The site on this bacterial CSD domain-containing protein posed an awkward chemical problem. It consisted mostly of loops, with small polar residues and charged side chains interspersed among a few aromatic and aliphatic ones. An antibody Fv had to cover the greasy patches while finding partners for any polar groups it buried along the way.

Target sequence: MKGRQQWAALALGVACAAVFKERLIPMATGVVKWFNADKGFGFIQQDDGGPDVFVHFSAIQSTGFKELYEGDRVEYAVTQGPKGPQAENVVRQM

Starting Fv: VH: QVQLVQSGAEVKKPGASVKVSCKAFGYIFIDSLTHWVRQAPGQGLEWVGWINPKNGVTNYAQKFQGRVTMTRDTSISTAYMELSRLRSDDTAVYYCARGQDGIGGLPIWGQGTMVTVSS VL: DIQMTQSPSSVSASVGDRVTIACRASESVRKYLNWYQQRPGKAPQLLIYAADKLLSGVPSRFSGSGSGTDFTLTINSLQPEDFATYYCQQDYVFPLTFGGGTKLEIK

Backbone model:
Amino acid sequence: MKGRQQWAALALGVACAAVFKERLIPMATGVVKWFNADKGFGFIQQDDGGPDVFVHFSAIQSTGFKELYEGDRVEYAVTQGPKGPQAENVVRQM
Amino acid sequence: QVQLVQSGAEVKKPGASVKVSCKAFGYIFIDSLTHWVRQAPGQGLEWVGWINPKNGVTNYAQKFQGRVTMTRDTSISTAYMELSRLRSDDTAVYYCARGQDGIGGLPIWGQGTMVTVSS
Amino acid sequence: DIQMTQSPSSVSASVGDRVTIACRASESVRKYLNWYQQRPGKAPQLLIYAADKLLSGVPSRFSGSGSGTDFTLTINSLQPEDFATYYCQQDYVFPLTFGGGTKLEIK
Repeated sequence: MKGRQQWAALALGVACAAVFKERLIPMATGVVKWFNADKGFGFIQQDDGGPDVFVHFSAIQSTGFKELYEGDRVEYAVTQGPKGPQAENVVRQM
Repeated sequence: QVQLVQSGAEVKKPGASVKVSCKAFGYIFIDSLTHWVRQAPGQGLEWVGWINPKNGVTNYAQKFQGRVTMTRDTSISTAYMELSRLRSDDTAVYYCARGQDGIGGLPIWGQGTMVTVSS
Repeated sequence: DIQMTQSPSSVSASVGDRVTIACRASESVRKYLNWYQQRPGKAPQLLIYAADKLLSGVPSRFSGSGSGTDFTLTINSLQPEDFATYYCQQDYVFPLTFGGGTKLEIK
């Protein structure tokens, strides 16, 4: 429903939403399966039962200490990376 | 060597808007979030939000949703925070701050911009 | 939102004393807890990140400890330049939240 959300925002905000190349990316949720802090990557087990999603430290939205711990809950967007599904815009959640 | 330099102090009337700038020196601007934190006189620190300068994605504290807009111009390594519909309790020093790879928290802060809202 | 509670709100101590400041999070932040020093009229300065990691250049008399919800900043052998306000801050989840601050006054 990305196109519909963009059009709905455009219709409601009539002039403002139109410039709005704000990405309306569907966000997924999951739990960090493991993360290797030395190598800077790990995997997320998705809540919806889909395949594990690769996460590189550079996708983590944090102050600068970019690592995750097994069991952290996360919200993220799934994109296609060189080796399969990859997380972007990863944000920790409670 | 790494430095954030903010625009000068502002005096505004209630209902106006203010736009504060934060220019980065000595690091790769797009590699870290730019955070904004404010401090009312004699009070503690309050996080306003961040912008990811690489892609323009923002995250705002709920209290500021609908009144704050964060933007950036990567060609001049500058982040901006605009706060609209100002009221007297928006009087504060506004800081930009950022992370550094391998370090938690906010090791790098601008000098602060005093914004005074008064009739 | 995760609320951060600092205690005490102020403390008066002498040069050479050992000072301990407590910080409590309303929910676990694991070790995503930072400490800042702020001198009057200046921006905050990071001292400690990840609960116990000293930022390069910070004197070794500063130390941090704790995980989960309970954290402590300790200053061993207080110096005159340590007069300041200290803030804890979690960066486990957004919004980032700060403690209310602890004002350290030198007797």

All structures and effects on binding described here were computed, with nothing measured in the lab. Residues are numbered sequentially along each chain rather than by an antibody scheme. Each variant was built on the best design so far, called the incumbent.

## Variant 1: light-chain Y49M

Light-chain Tyr49, a framework residue, rested against target Phe65. Y49M yielded a binder predicted to grip the target far less firmly than the starting design, which stayed the incumbent. The variant could not be placed on the target reliably. A flexible thioether may have been a poor substitute for a flat ring beside the phenylalanine.

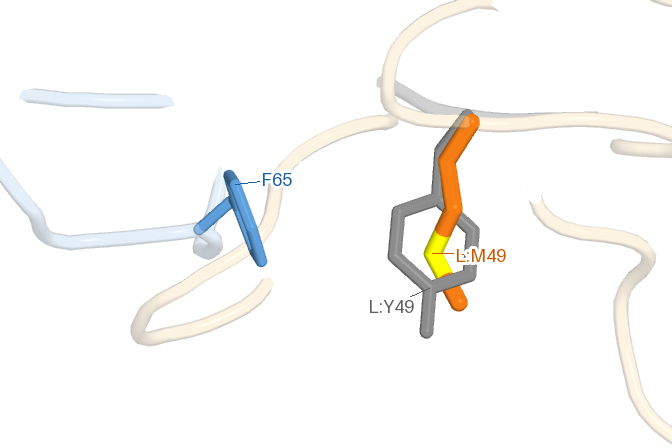
Light-chain Y49M is overlaid on the earlier pose, with the old side chain gray, the new one orange and target Phe65 blue. In every panel, a dashed line is a polar contact in that particular model; only those that persist from model to model count as bonds in the text.

## Variant 2: heavy-chain F29D and G99D

Heavy-chain Phe29 in CDR-H1 had no lasting target contact, while Gly99 in CDR-H3 shared a backbone-to-backbone hydrogen bond with target Thr63. Versus the incumbent, the F29D and G99D pair was predicted to bind better, and both were carried forward.

Asp29 stayed out of contact, but Asp99 packed against target Thr63. Two other backbone hydrogen bonds disappeared, from heavy-chain Ile103 to target Phe65 and from heavy-chain Gly105 to target Thr63. A polar side chain beside the threonine was the likelier source of the gain, though this variant could not separate the substitutions.

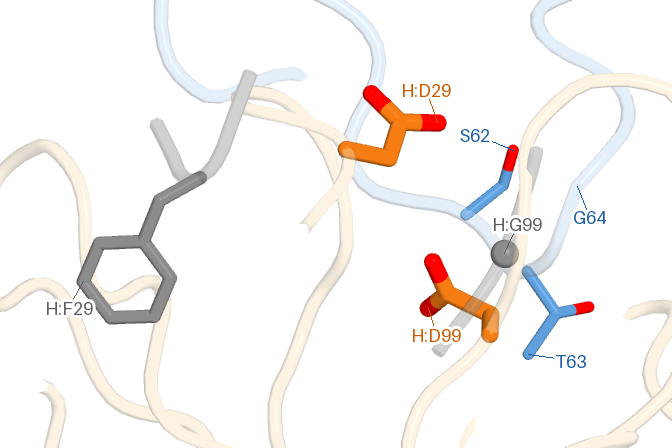
Heavy-chain G99D and F29D are shown with target Ser62, Thr63 and Gly64.

## Variant 3: heavy-chain D99P

D99P replaced the new heavy-chain aspartate lying against target Thr63. Predicted affinity sank far below the incumbent's. Pro99 still met the threonine, but the binding pose moved. Proline restricts the backbone and lacks an amide hydrogen, so it may have distorted the base of CDR-H3.

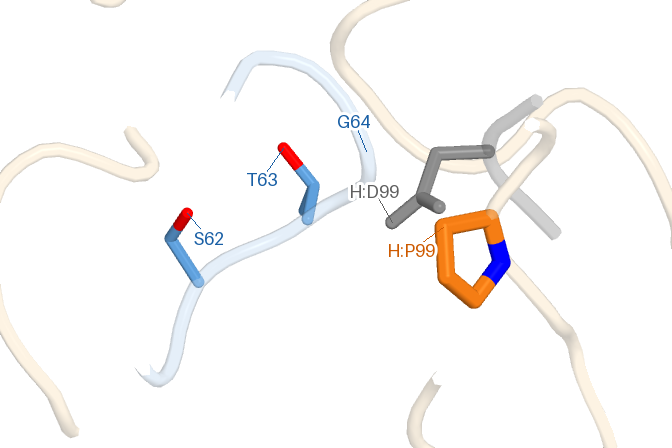
Heavy-chain D99P is shown beside target Ser62, Thr63 and Gly64.

## Variant 4: heavy-chain N55S, light-chain E27S and Y32W

Heavy-chain Asn55 in CDR-H2 grazed target Asn89. In CDR-L1, light-chain Glu27 lay against target Met94, and light-chain Tyr32 against target Tyr69 and Arg92. The three substitutions yielded a binder expected to grip about as firmly as the incumbent, and none was kept.

Both serines made less contact than their predecessors. Trp32 packed against target Phe65, Glu67 and Tyr69, hydrogen-bonding to the last. Heavy-chain Val57 settled onto target Asn89, while light-chain Ala50 left target Phe65. Gains and losses may have cancelled.

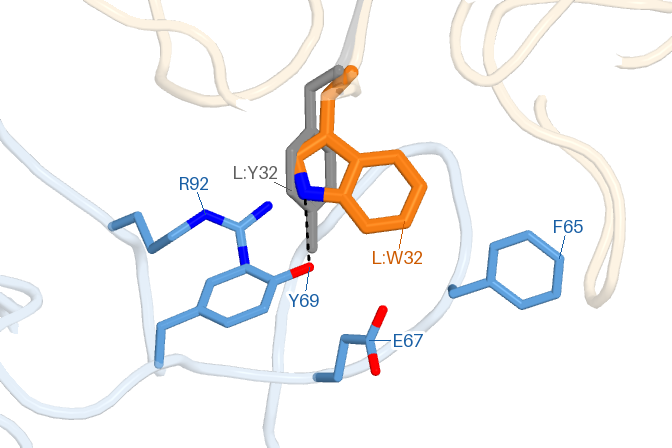
Light-chain Y32W is shown with target Phe65, Glu67, Tyr69 and Arg92.

## Variant 5: light-chain L96F

Light-chain Leu96 in CDR-L3 only brushed target Thr63. L96F was predicted to bind about as well as the incumbent and was set aside. The ring packed against the threonine, but the pose shifted, parting light-chain Tyr49 from target Phe65 and light-chain Val93 from target Met94. The extra bulk seemed to trade one contact for others.

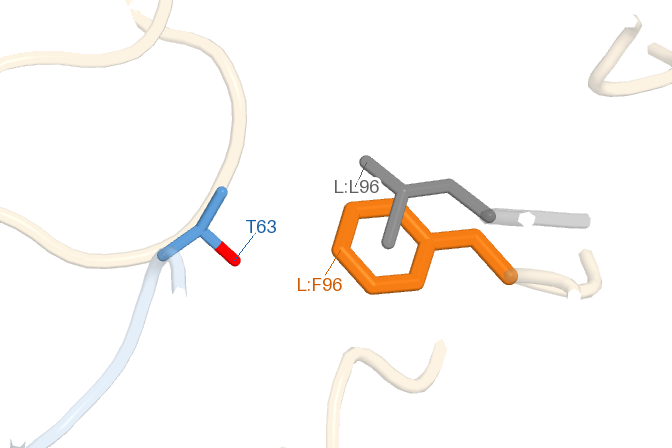
Light-chain L96F is shown beside target Thr63.

## Variant 6: heavy-chain L33W, light-chain D91L

Heavy-chain Leu33 in CDR-H1 skimmed target Gln61 and Ser62, while light-chain Asp91 in CDR-L3 packed against target Thr63 and hydrogen-bonded to it. With L33W and D91L, computed affinity fell far below the incumbent's.

No dependable pose emerged. Leucine's side chain cannot accept a hydrogen bond, and tryptophan may have crowded the target loop, so either could have been responsible.

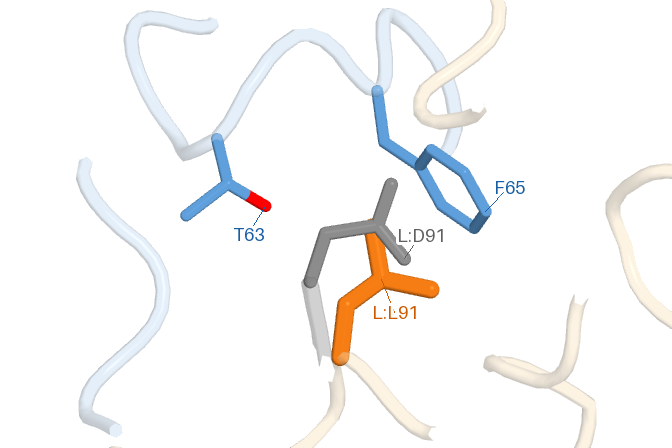
Light-chain D91L is shown with target Thr63 and Phe65.

## Variant 7: light-chain L96V

L96V shortened the light-chain leucine that brushed target Thr63. The resulting binder was modelled to grip about as firmly as the incumbent, so leucine stayed.

Val96 lost touch with the target and the pose moved. Light-chain Tyr32 gained packing against target Gly64 and a hydrogen bond to the backbone of target Phe65, whose contact with light-chain Tyr49 lapsed. With both larger and smaller hydrophobic residues tolerated, position 96 appeared undemanding.

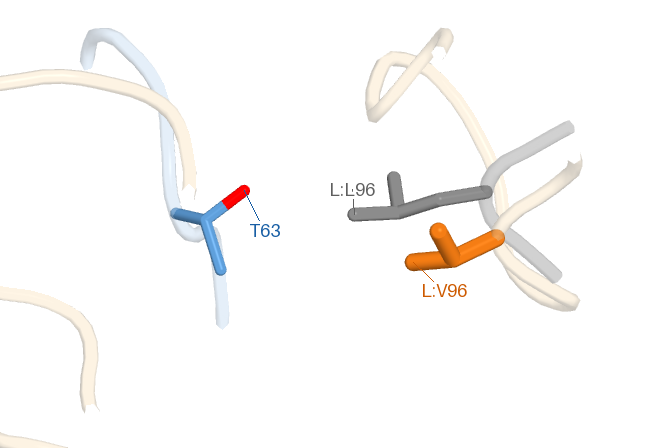
Light-chain L96V is shown with target Thr63.

## Variant 8: heavy-chain N52V and V57L, light-chain V93A

In CDR-H2, heavy-chain Asn52 hydrogen-bonded to target Gln61, and heavy-chain Val57 just reached target Asn89. Light-chain Val93 in CDR-L3 lay across target Arg92, Gln93 and Met94. Versus the incumbent, the triple variant was predicted to bind far worse.

In a shifted pose, Val52 only grazed target Gln61 and Ala93 no longer packed against target Gln93. Leu57 made fuller contact with target Asn89, and light-chain Phe94 gained a backbone hydrogen bond to target Arg92, but these did not compensate. Losing the asparagine's hydrogen bond was one plausible cause.

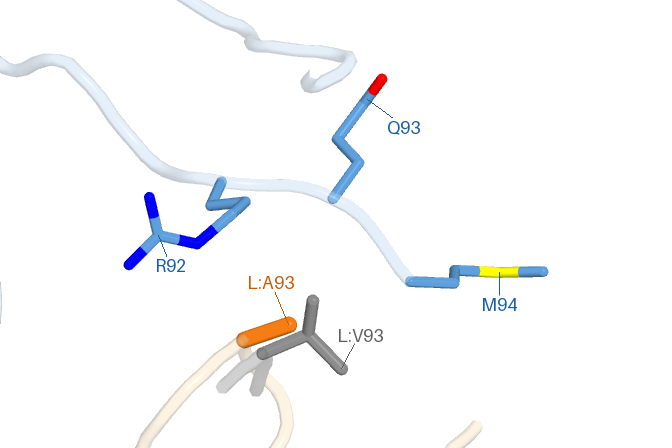
Light-chain V93A is shown with target Arg92, Gln93 and Met94.

## Variant 9: light-chain R30Y and Y92W

Light-chain Arg30 in CDR-L1 leaned on target Tyr69 and formed a salt bridge with target Asp72. Light-chain Tyr92 in CDR-L3 packed against target Asp72 and Arg92, hydrogen-bonding to the first and, through its backbone, to the second. With R30Y and Y92W, expected affinity dropped below the incumbent's.

Tyr30 made no lasting contact. Trp92 kept the packing and backbone bond and also reached target Tyr69, but target Asp72 had lost both polar partners. Covering a carboxylate without bonding to it may explain the decline.

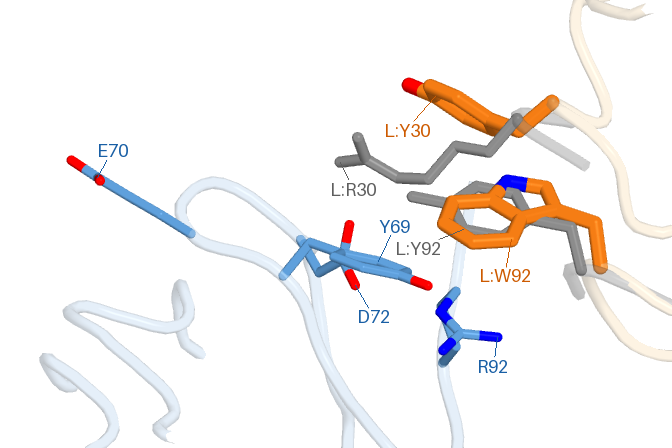
Light-chain Y92W and R30Y are shown with target Tyr69, Glu70, Asp72 and Arg92.

## Variant 10: light-chain F94E

Light-chain Phe94 in CDR-L3 nestled against target Gln61, Ser62 and Val91. F94E yielded a binder predicted to grip far less firmly than the incumbent, with no trustworthy pose. A carboxylate is costly to remove from water, and this uncharged patch probably offered too little in return for the lost ring.

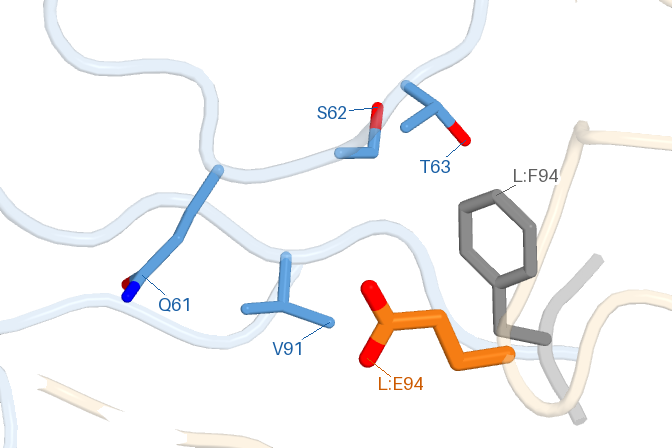
Light-chain F94E is shown with target Gln61, Ser62, Thr63 and Val91.

## Variant 11: heavy-chain D31E, G102F and G105Q

All three heavy-chain residues made glancing contacts: Asp31 in CDR-H1 with target Lys66, Gly102 in CDR-H3 with target Gly64 and Phe65, and Gly105 in the same loop with target Thr63. Versus the incumbent, the variant was computed to bind far worse.

Its position on the target was uncertain. CDR-H3 may have needed glycine's small size or backbone freedom, although D31E could also have contributed.

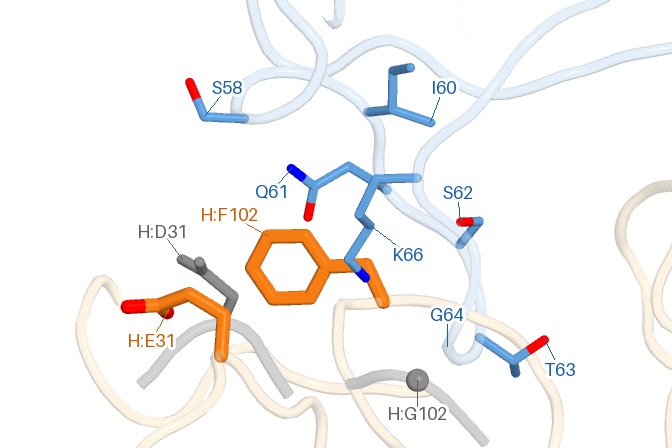
Heavy-chain G102F and D31E are overlaid on the earlier pose, with target residues including Gln61, Thr63, Gly64 and Lys66.

## Variant 12: heavy-chain D31Y and N59M, light-chain F94L

Heavy-chain Asp31 brushed target Lys66, and heavy-chain Asn59 in CDR-H2 brushed target Val91. Light-chain Phe94 covered target Gln61, Ser62 and Val91. With all three replaced, predicted affinity sank far below the incumbent's, and no reliable complex formed in the model.

Alongside F94E, this suggested that position 94 needed a ring's shape as well as hydrophobicity, but the heavy-chain substitutions left that unproven.

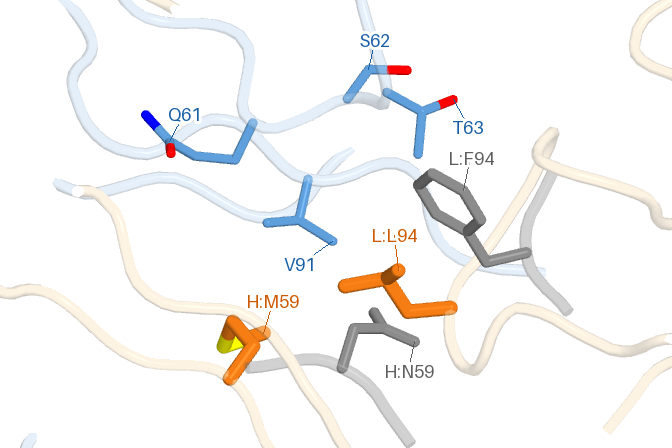
Light-chain F94L and heavy-chain N59M are shown with target Gln61, Ser62, Thr63 and Val91.

## Variant 13: heavy-chain L106I

Heavy-chain Leu106 in CDR-H3 made marginal contact with target Thr63. L106I yielded a binder predicted to grip more firmly, and it became the incumbent. Ile106 had no persistent target contact, so the contacts did not explain the gain. Branching nearer the backbone may have steadied the loop.

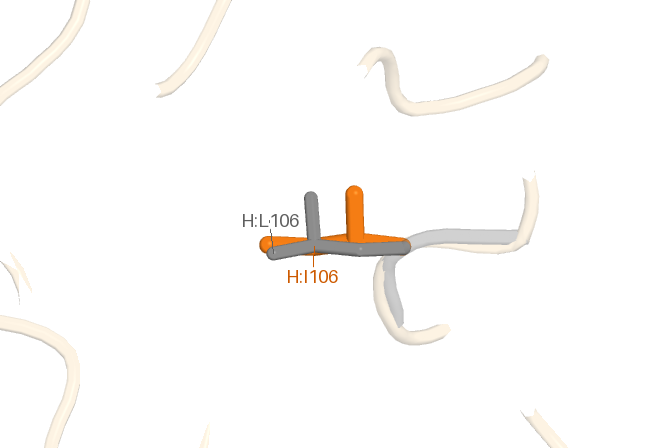
Heavy-chain L106I is shown with the old binder overlaid on the new pose and no target residue near enough to draw.

## Variant 14: heavy-chain L33Y, light-chain V93I

Heavy-chain Leu33 skimmed target Gln61 and Ser62, and light-chain Val93 now packed against target Arg92 and Gln93. Versus the incumbent, L33Y with V93I was expected to bind worse.

Tyr33 pressed against target Gln61, and Ile93 added target Met94. However, hydrogen bonds vanished from heavy-chain Asn52 to target Gln61 and from light-chain Tyr32 to target Glu67, and light-chain Phe94 left target Ser62. Added bulk may have displaced more useful interactions.

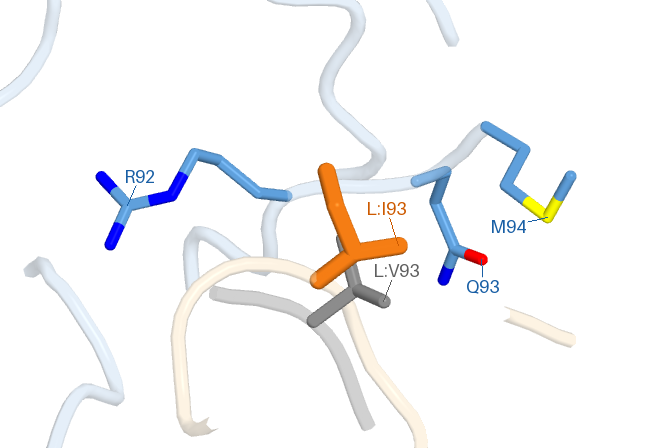
Light-chain V93I is shown with target Arg92, Gln93 and Met94.

## Variant 15: heavy-chain L33T and I103V

These substitutions shrank heavy-chain Leu33, at the edge of target Gln61 and Ser62, and heavy-chain Ile103 in CDR-H3, which grazed target Gly64 and Phe65. Modelled affinity fell below the incumbent's.

The pose shifted and Thr33 lost contact. Val103 formed backbone hydrogen bonds with target Gly64 and Phe65, and light-chain Lys53 reached that phenylalanine. Light-chain Tyr32 exchanged its bond to target Glu67's side chain for bonds to that residue's backbone and to target Arg92. Meanwhile, heavy-chain Trp50 and Asn52 both released target Gln61, which may have outweighed these gains.

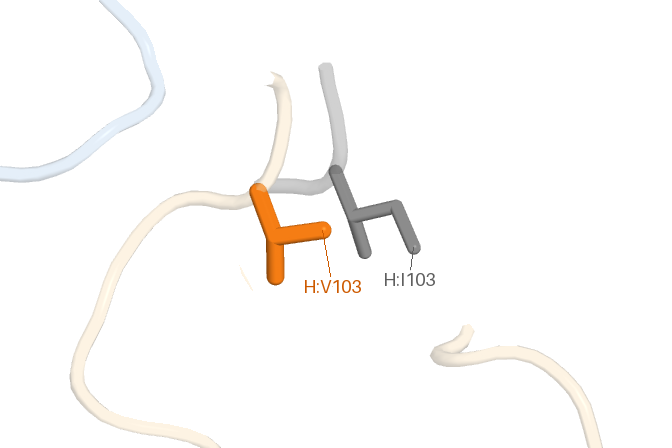
Heavy-chain I103V is shown with no target residue close enough to draw.

## Variant 16: heavy-chain D101V, light-chain V29I and L55Q

Heavy-chain Asp101 in CDR-H3 just reached target Gly64. Light-chain Val29 in CDR-L1 and Leu55 in CDR-L2 had no regular target contact. The triple variant's predicted affinity rose above the incumbent's, and all three substitutions were kept.

Val101 packed against target Lys66, which also gained a hydrogen bond from the backbone of heavy-chain Asp31. Both new light-chain residues stayed out of contact, and the salt bridge from light-chain Arg30 to target Asp72 disappeared. Valine may have suited lysine's hydrocarbon stem, though indirect light-chain effects could not be excluded.

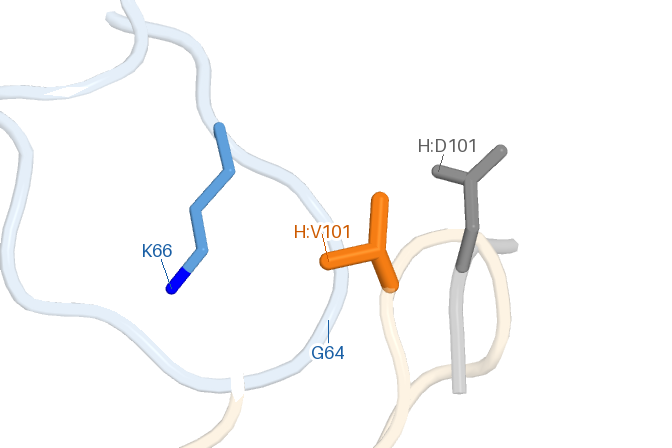
Heavy-chain D101V is shown with target Gly64 and Lys66.

## Variant 17: heavy-chain D99G

D99G removed the heavy-chain side chain resting on target Thr63 and restored the original glycine. It yielded a binder predicted to grip less firmly than the incumbent, so aspartate stayed.

Gly99 only grazed the threonine. Light-chain Leu96 now packed there, while light-chain Phe94 lost target Ser62. This single reversal indicated that Asp99 helped in its own right, probably through its packing.

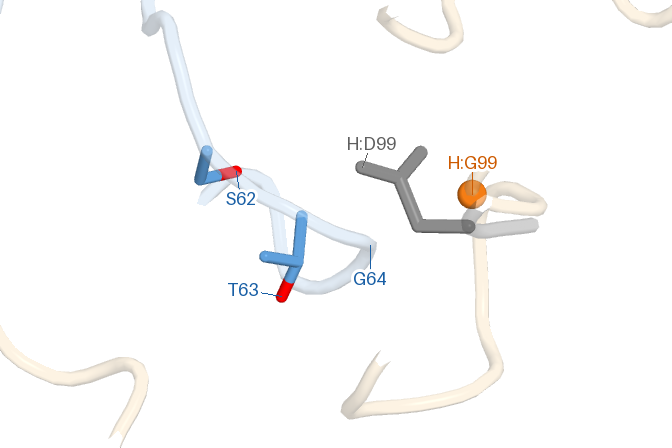
Heavy-chain D99G is shown with target Ser62, Thr63 and Gly64.

## What the predictions favored

The best design was variant 16, predicted to bind far better than the start, with a confidently modelled interface. It carried heavy-chain F29D, G99D, D101V and L106I, plus light-chain V29I and L55Q.

Final Fv: VH: QVQLVQSGAEVKKPGASVKVSCKAFGYIDIDSLTHWVRQAPGQGLEWVGWINPKNGVTNYAQKFQGRVTMTRDTSISTAYMELSRLRSDDTAVYYCARDQVGIGGIPIWGQGTMVTVSS VL: DIQMTQSPSSVSASVGDRVTIACRASESIRKYLNWYQQRPGKAPQLLIYAADKLQSGVPSRFSGSGSGTDFTLTINSLQPEDFATYYCQQDYVFPLTFGGGTKLEIK

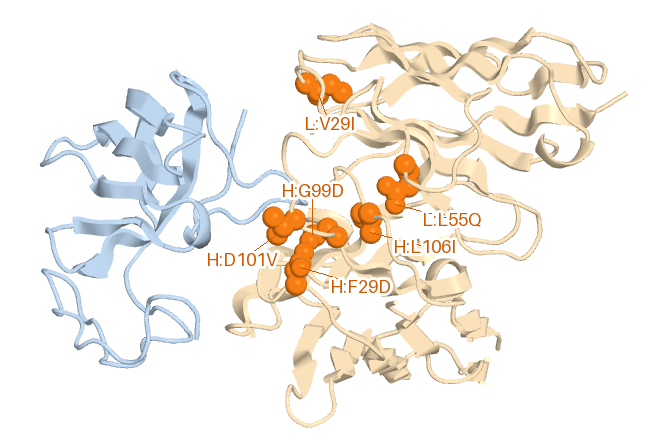
The final complex is shown with the target pale blue, the binder pale orange and the side chains that differ from the start as orange spheres.

The predictions favored short polar partners along the target's Gln61 to Thr63 stretch. Heavy-chain Asp99 and light-chain Asp91 met the threonine, while heavy-chain Asn52 bonded to the glutamine and heavy-chain Trp50 packed against it. Around these they favored aromatic rings, most clearly light-chain Tyr49 on target Phe65 and light-chain Phe94 on target Gln61, Ser62 and Val91. Light-chain Tyr32, Tyr92 and Val93 extended the interface over target Tyr69, Arg92 and Met94. In heavy-chain CDR-H3, the preference was for isoleucine at 106 and, on the weaker evidence of combined substitutions, valine at 101 and glycines at 102 and 105.

The clearest things to avoid were proline at heavy-chain 99, methionine at light-chain 49 and glutamate at light-chain 94. Every variant that replaced heavy-chain Leu33 or broke the hydrogen bond to target Gln61 was also predicted to bind worse, although each carried more than one substitution. Overall, the predictions favored modest adjustments to CDR-H3 that left the contacts around target Gln61 and the light-chain rings in place.